Substitutions in an antibody Fv against a PTS system EIIB component

Methionine is the signature residue of this site on the target, the EIIB component of a PTS system. Its flexible, nonpolar side chain recurs across a largely helical surface.

Target sequence: MKKILLCCAAGMSTSMVVQRMEKAAKEKNIAVEIDAVGLEEFSEQISGCDCCLLGPQIKYKLADFAPLAGKLNKPIAVINMMDYGMMNGEKILAEAISMIENARIAQ

Starting antibody Fv: VH: QVQLVQSGAEVKKPGASVKVSCKAFGYTFTDSFMHWVRQAPGQGLEWVGWILLYEGNTRYAQKFQGRVTMTRDTSISTAYMELSRLRSDDTAVYYCARQDLLGFFKLDSWGQGTMVTVSS VL: DIQMTQSPSSVSASVGDRVTIACQASQYIDDFLNWYQQRPGKAPQLLIYKASNLQSGVPSRFSGSGSGTDFTLTINSLQPEDFATYYCQQIDNGVFTFGGGTKLEIK

All structures and binding effects described here are predicted by computation, not measured in a laboratory. HC and LC mark the binder's heavy and light chains, and residues without either label belong to the target. Numbering is sequential along each chain. Each step modifies the best design so far and is compared with it.

Step 1. HC Phe33Ser removes a CDR-H1 ring that rests on the target's Gly85 and Met86. Does it strengthen, weaken or preserve binding? Result: Weakens it greatly, by this estimate. No reliable pose emerges, so new contacts are unknown. Serine is probably too small and polar to cover this patch.

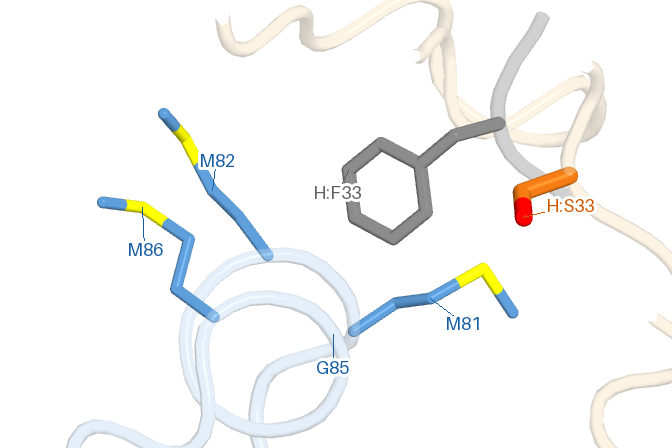
HC Phe33Ser, with the old side chain gray, the new one orange, and target Met81, Met82, Gly85 and Met86 blue. Here and below, any dashes link polar atoms that lie close in one sampled model; the discussion ignores those that don't recur across predictions.

Step 2. HC Glu55Thr/Phe105Glu replaces a CDR-H2 glutamate grazing Met81 and a CDR-H3 ring lying against Met86 and Met87. Is it harmful or helpful? Result: Very harmful, the prediction suggests. The binder cannot be placed with confidence. A charge among methionines is a plausible cause, though neither substitution is tested alone.

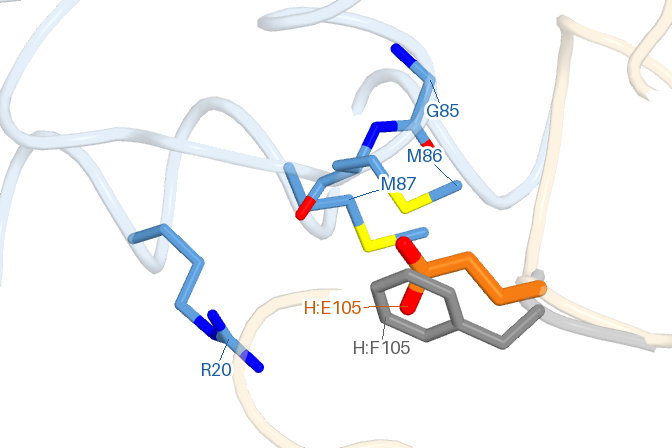
HC Phe105Glu, laid onto the earlier design's pose, near target Arg20, Met86 and Met87.

Step 3. HC Leu52Phe enlarges a CDR-H2 side chain touching Met81 and Met82. Is the variant a weaker or stronger partner? Result: Stronger, it appears from the model, and the substitution is carried forward. The ring meets the same methionines, probably covering them more fully. Elsewhere, LC Lys50 gains a hydrogen bond to Gln19, while HC Leu101 loses one to Ser13.

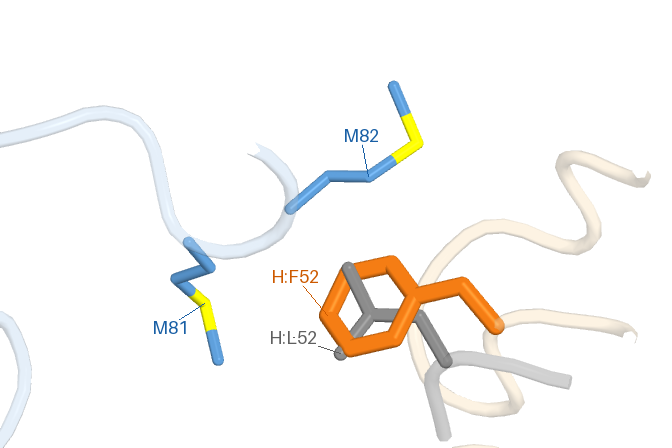
HC Leu52Phe beside target Met81 and Met82.

Step 4. LC Phe32Leu replaces a CDR-L1 ring lying against Gln19 and Arg20. Does it disrupt association? Result: Yes, predicted association suffers. Leucine only brushes Met16 and Arg20, and LC Lys50 loses its bond to Gln19. A broad ring seems to fit this helix better.

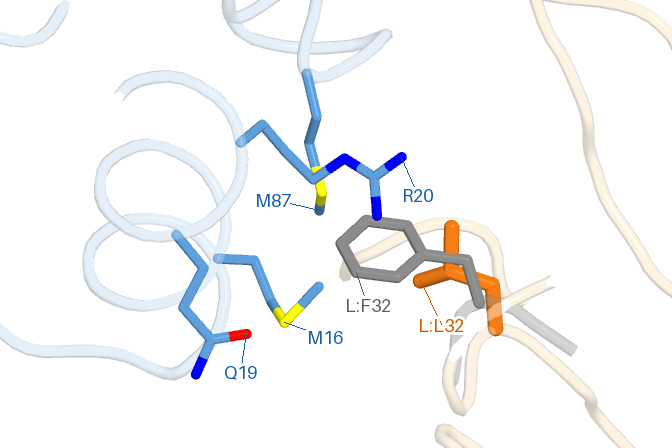
LC Phe32Leu near target Met16, Gln19 and Arg20.

Step 5. HC Asn57Phe/Phe105Leu changes a CDR-H2 asparagine on Met82 and a ring that now just grazes Arg20. Is the variant a poorer binder? Result: No, it is predicted to be about equivalent, and it is not kept. HC Phe57 still meets Met82, while HC Leu105 settles against Met86 and Met87. These nonpolar contacts bring no evident net gain.

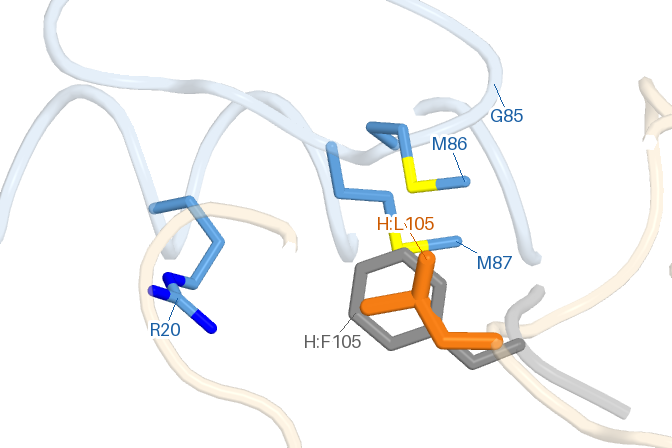
HC Phe105Leu near target Arg20, Met86 and Met87.

Step 6. HC Phe105Tyr/LC Phe32Glu alters the ring grazing Arg20 and the ring against Gln19 and Arg20. Does the variant outperform the best design so far? Result: No, its computed binding is far worse. Tyrosine hydrogen-bonds to Arg20 and the Met86 backbone, and glutamate forms a salt bridge with Arg20, but LC Lys50 releases Gln19. The new bonds may not repay the cost of stripping water from polar groups.

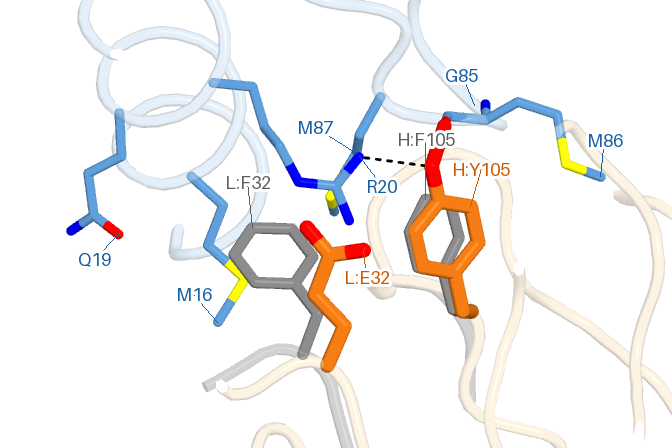
HC Phe105Tyr/LC Phe32Glu near target Gln19, Arg20, Met86 and Met87.

Step 7. LC Ile91Glu puts a charge in CDR-L3, where isoleucine scarcely reaches Arg20. Does it strengthen, weaken or preserve binding? Result: Roughly preserves it, by this estimate, so isoleucine stays. A salt bridge to Arg20 forms, perhaps offset by LC Phe32 and LC Lys50 losing contact with Gln19.

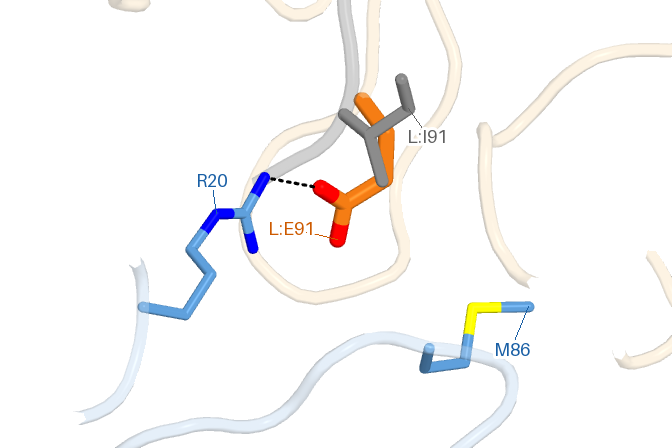
LC Ile91Glu near target Arg20 and Met86.

Step 8. HC Phe104Tyr/LC Phe32His changes a CDR-H3 ring on Met16 and Met87, along with the ring on Gln19 and Arg20. Is it harmful or helpful? Result: Harmful, according to the prediction. Tyrosine keeps both methionines, histidine hydrogen-bonds to Arg20, and LC Phe96 leaves Met86. Both new rings are more polar, which may suit this surface poorly.

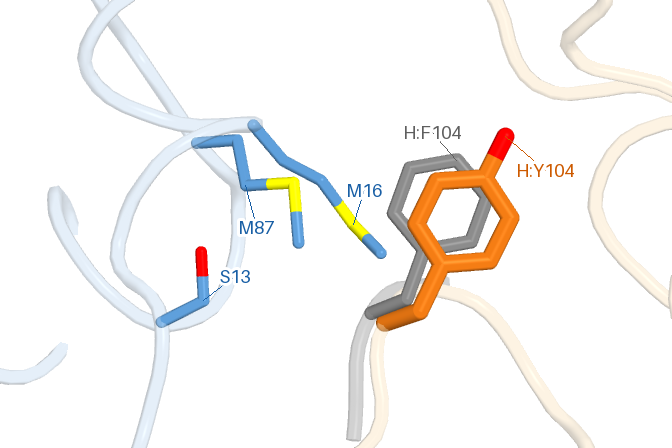
HC Phe104Tyr near target Ser13, Met16 and Met87.

Step 9. HC Leu101Glu/LC Asp31Asn replaces a CDR-H3 leucine on Met81 and a CDR-L1 aspartate hydrogen-bonded to Gln19. Is the variant a weaker or stronger partner? Result: Weaker, as modelled. Asparagine keeps the bond, but glutamate lies against Gln57 and the pose shifts, with heavy-chain packing on Met81 and Tyr84 lost. The added charge is the likelier cause.

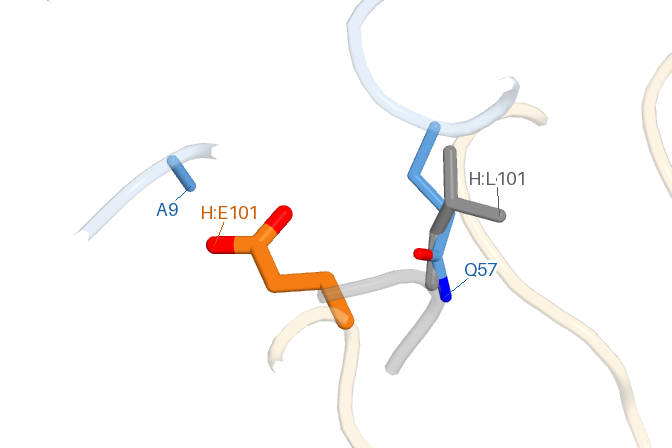
HC Leu101Glu, with the old binder laid onto the new pose, near target Ala9 and Gln57.

Step 10. LC Asn53Leu changes a CDR-L2 residue in faint contact with Met12. Does it disrupt association? Result: No, predicted association is essentially unaffected, and asparagine stays. Leucine does nestle against Met12, so extra packing here seems to be worth little.

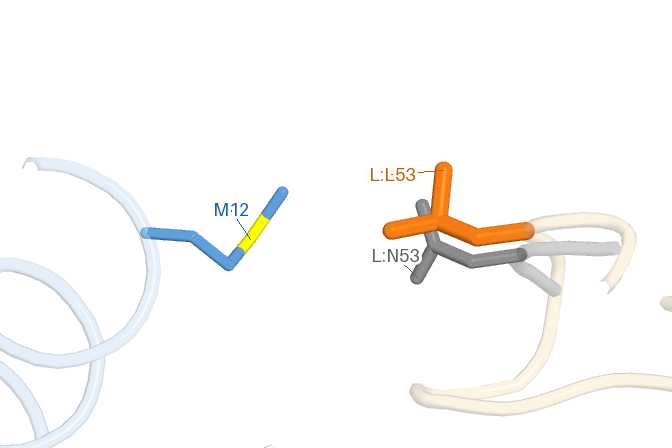
LC Asn53Leu beside target Met12.

Step 11. HC Leu102Phe enlarges a CDR-H3 residue that touches Gln57 and Tyr84 and hydrogen-bonds through its backbone to Ser13. Is the variant a poorer binder? Result: No, it is predicted to bind better and becomes the best design so far. Phenylalanine retains those contacts and also reaches Pro56. Proline's ring is a good partner for an aromatic face, which may explain the gain.

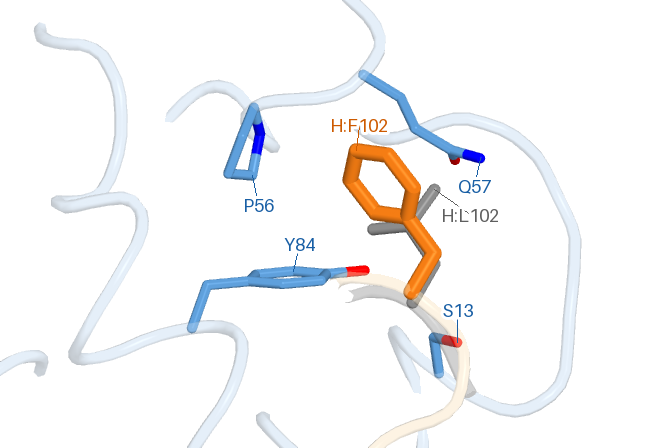
HC Leu102Phe among target Ser13, Pro56, Gln57 and Tyr84.

Step 12. HC Tyr54Ile/LC Asp31Thr replaces a CDR-H2 ring on Met81 and the aspartate bonded to Gln19. Does the variant outperform the best design so far? Result: No, it underperforms in the prediction. Isoleucine hardly reaches Met81, threonine makes no lasting contact, and LC Phe32 and LC Lys50 lose Gln19. Either substitution could be responsible.

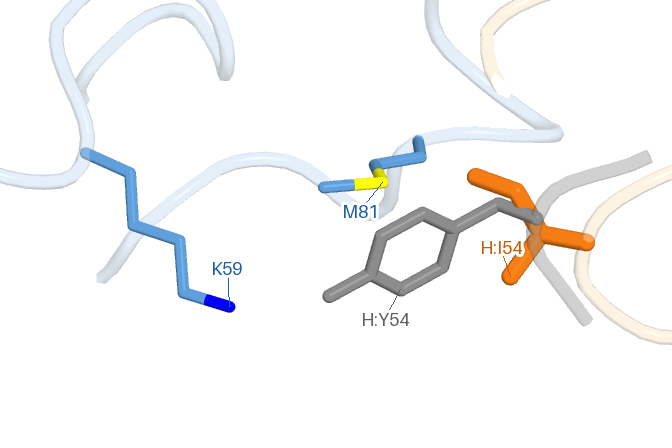
HC Tyr54Ile near target Lys59 and Met81.

Step 13. HC Leu101Val/Phe105Leu shrinks CDR-H3 side chains that currently touch Met81 and Met87, respectively. Does it strengthen, weaken or preserve binding? Result: Strengthens it, by this estimate, and both substitutions are carried forward. Valine keeps Met81, leucine spans Met86 and Met87, and LC Asp92 gains salt bridges to Arg20 and Lys23, although LC Phe32 loses some packing. Smaller nonpolar side chains may let the binder seat better, but neither can be credited alone.

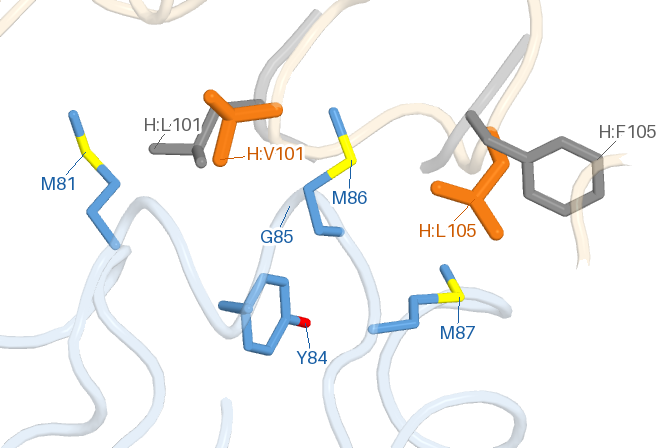
HC Leu101Val/Phe105Leu near target Met81, Met86 and Met87.

Step 14. LC Phe96Ile replaces a CDR-L3 ring resting on Met86. Is it harmful or helpful? Result: Harmful, the model suggests. Isoleucine has no stable target contact, and the salt bridges from LC Asp30 to Lys23 and LC Asp92 to Arg20 disappear. It probably lacks the ring's reach.

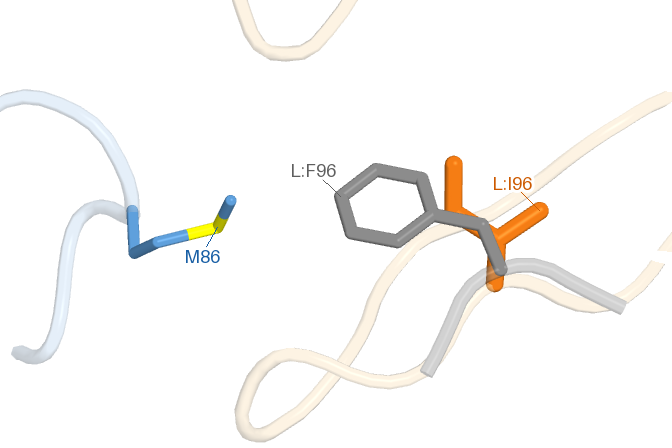
LC Phe96Ile beside target Met86.

Step 15. HC Gln99Thr shortens a CDR-H3 side chain hydrogen-bonded to the Gly85 backbone. Is the variant a weaker or stronger partner? Result: Weaker, it appears from the computation. Threonine makes no persistent contact with the target and is presumably too short to supply that bond.

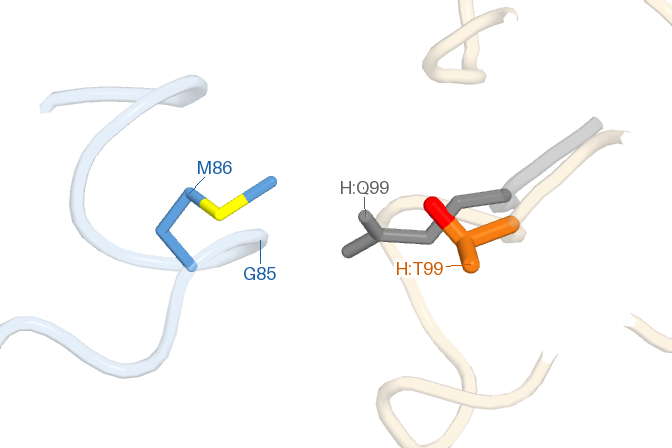
HC Gln99Thr near target Gly85 and Met86.

Step 16. HC Phe52Thr removes the ring covering Met81 and Met82. Does it disrupt association? Result: Yes, predicted association is severely disrupted. Threonine touches only Met82, and light-chain bonds to Gln19, Arg20 and Lys23 are lost. The order of phenylalanine, then leucine, then threonine suggests that this position rewards nonpolar area.

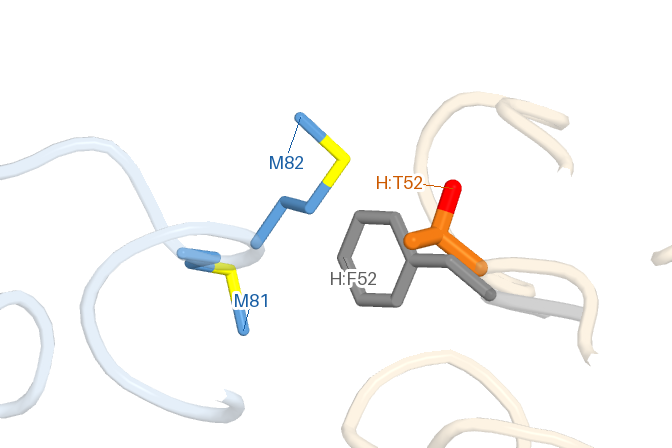
HC Phe52Thr beside target Met81 and Met82.

Step 17. HC Phe104Tyr/LC Asp92Tyr alters the ring on Met16 and Met87 and the CDR-L3 aspartate paired with Arg20 and Lys23. Is the variant a poorer binder? Result: Yes, it is predicted to be poorer. HC Tyr104 keeps both methionines. LC Tyr92 retains a backbone hydrogen bond to Arg20 and leans on Lys23, but cannot form salt bridges. Lost charge pairing may be the cause, though the hydroxyl on HC Tyr104 could contribute.

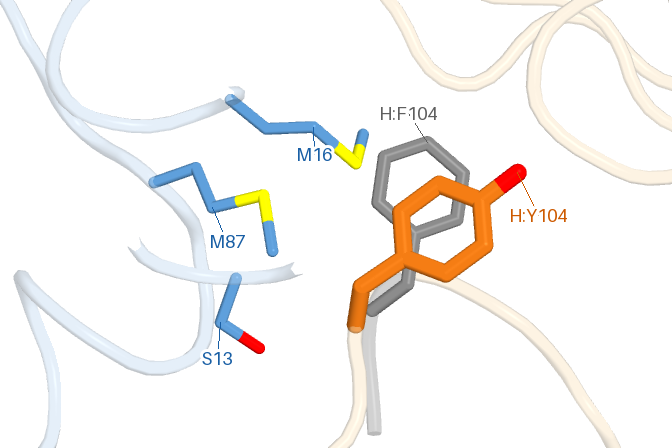
HC Phe104Tyr near target Ser13, Met16 and Met87.

Step 18. LC Ile91Glu returns, now replacing an isoleucine with no consistent target contact. Does the variant outperform the best design so far? Result: No, computed binding is about on par, and the substitution is not kept. Glutamate forms a salt bridge with Arg20 while LC Asp92 loses its own, so one pairing seems merely to replace another.

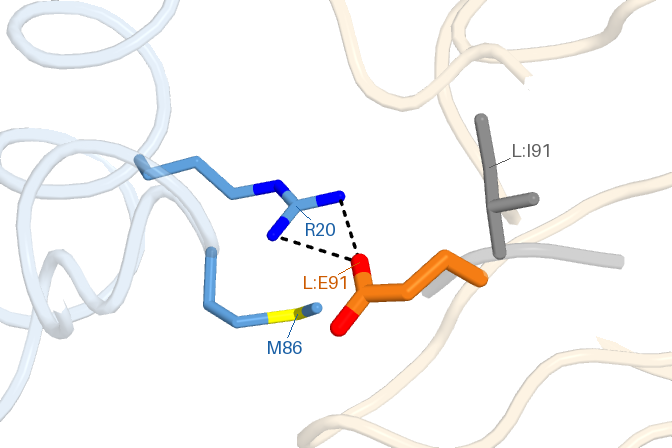
LC Ile91Glu near target Arg20 and Met86.

The best design overall comes from step 13 and carries HC Leu52Phe/Leu101Val/Leu102Phe/Phe105Leu. It is predicted to bind far better than the start, and its interface is modelled with confidence.

Final sequence: VH: QVQLVQSGAEVKKPGASVKVSCKAFGYTFTDSFMHWVRQAPGQGLEWVGWIFLYEGNTRYAQKFQGRVTMTRDTSISTAYMELSRLRSDDTAVYYCARQDVFGFLKLDSWGQGTMVTVSS VL: DIQMTQSPSSVSASVGDRVTIACQASQYIDDFLNWYQQRPGKAPQLLIYKASNLQSGVPSRFSGSGSGTDFTLTINSLQPEDFATYYCQQIDNGVFTFGGGTKLEIK

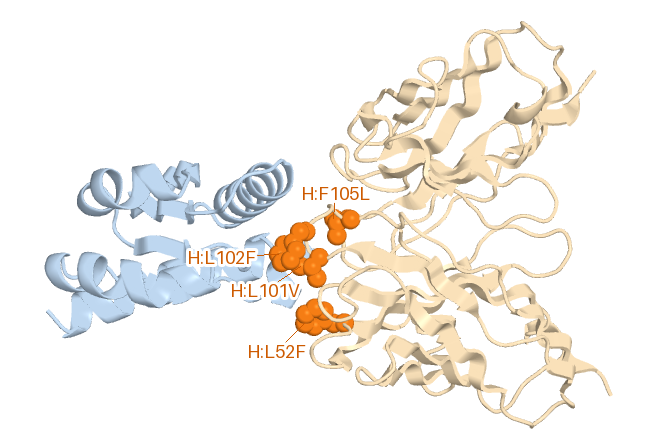
The whole final complex, with the target pale blue, the binder pale orange, and side chains that differ from the start as orange spheres.

The predictions favor a binder that covers the target's methionines with nonpolar side chains. Single substitutions support phenylalanine at HC 33 over Gly85 and Met86, HC 52 over Met81 and Met82, and LC 96 on Met86. They also support it at HC 102 against Pro56 and Tyr84, and at LC 32 against Arg20. Paired substitutions point, less certainly, to phenylalanine at HC 104, tyrosine at HC 54, and the smaller valine and leucine at HC 101 and HC 105.

Among polar contacts, the predictions favor a glutamine at HC 99 long enough to reach the Gly85 backbone, and probably an aspartate at LC 92 facing Arg20 and Lys23. They discourage small polar residues in place of the main rings and, on paired evidence, charges or more polar rings beside the methionines. An added contact is not enough in itself: neither a salt bridge from LC 91 nor extra packing on Met12 improves predicted binding.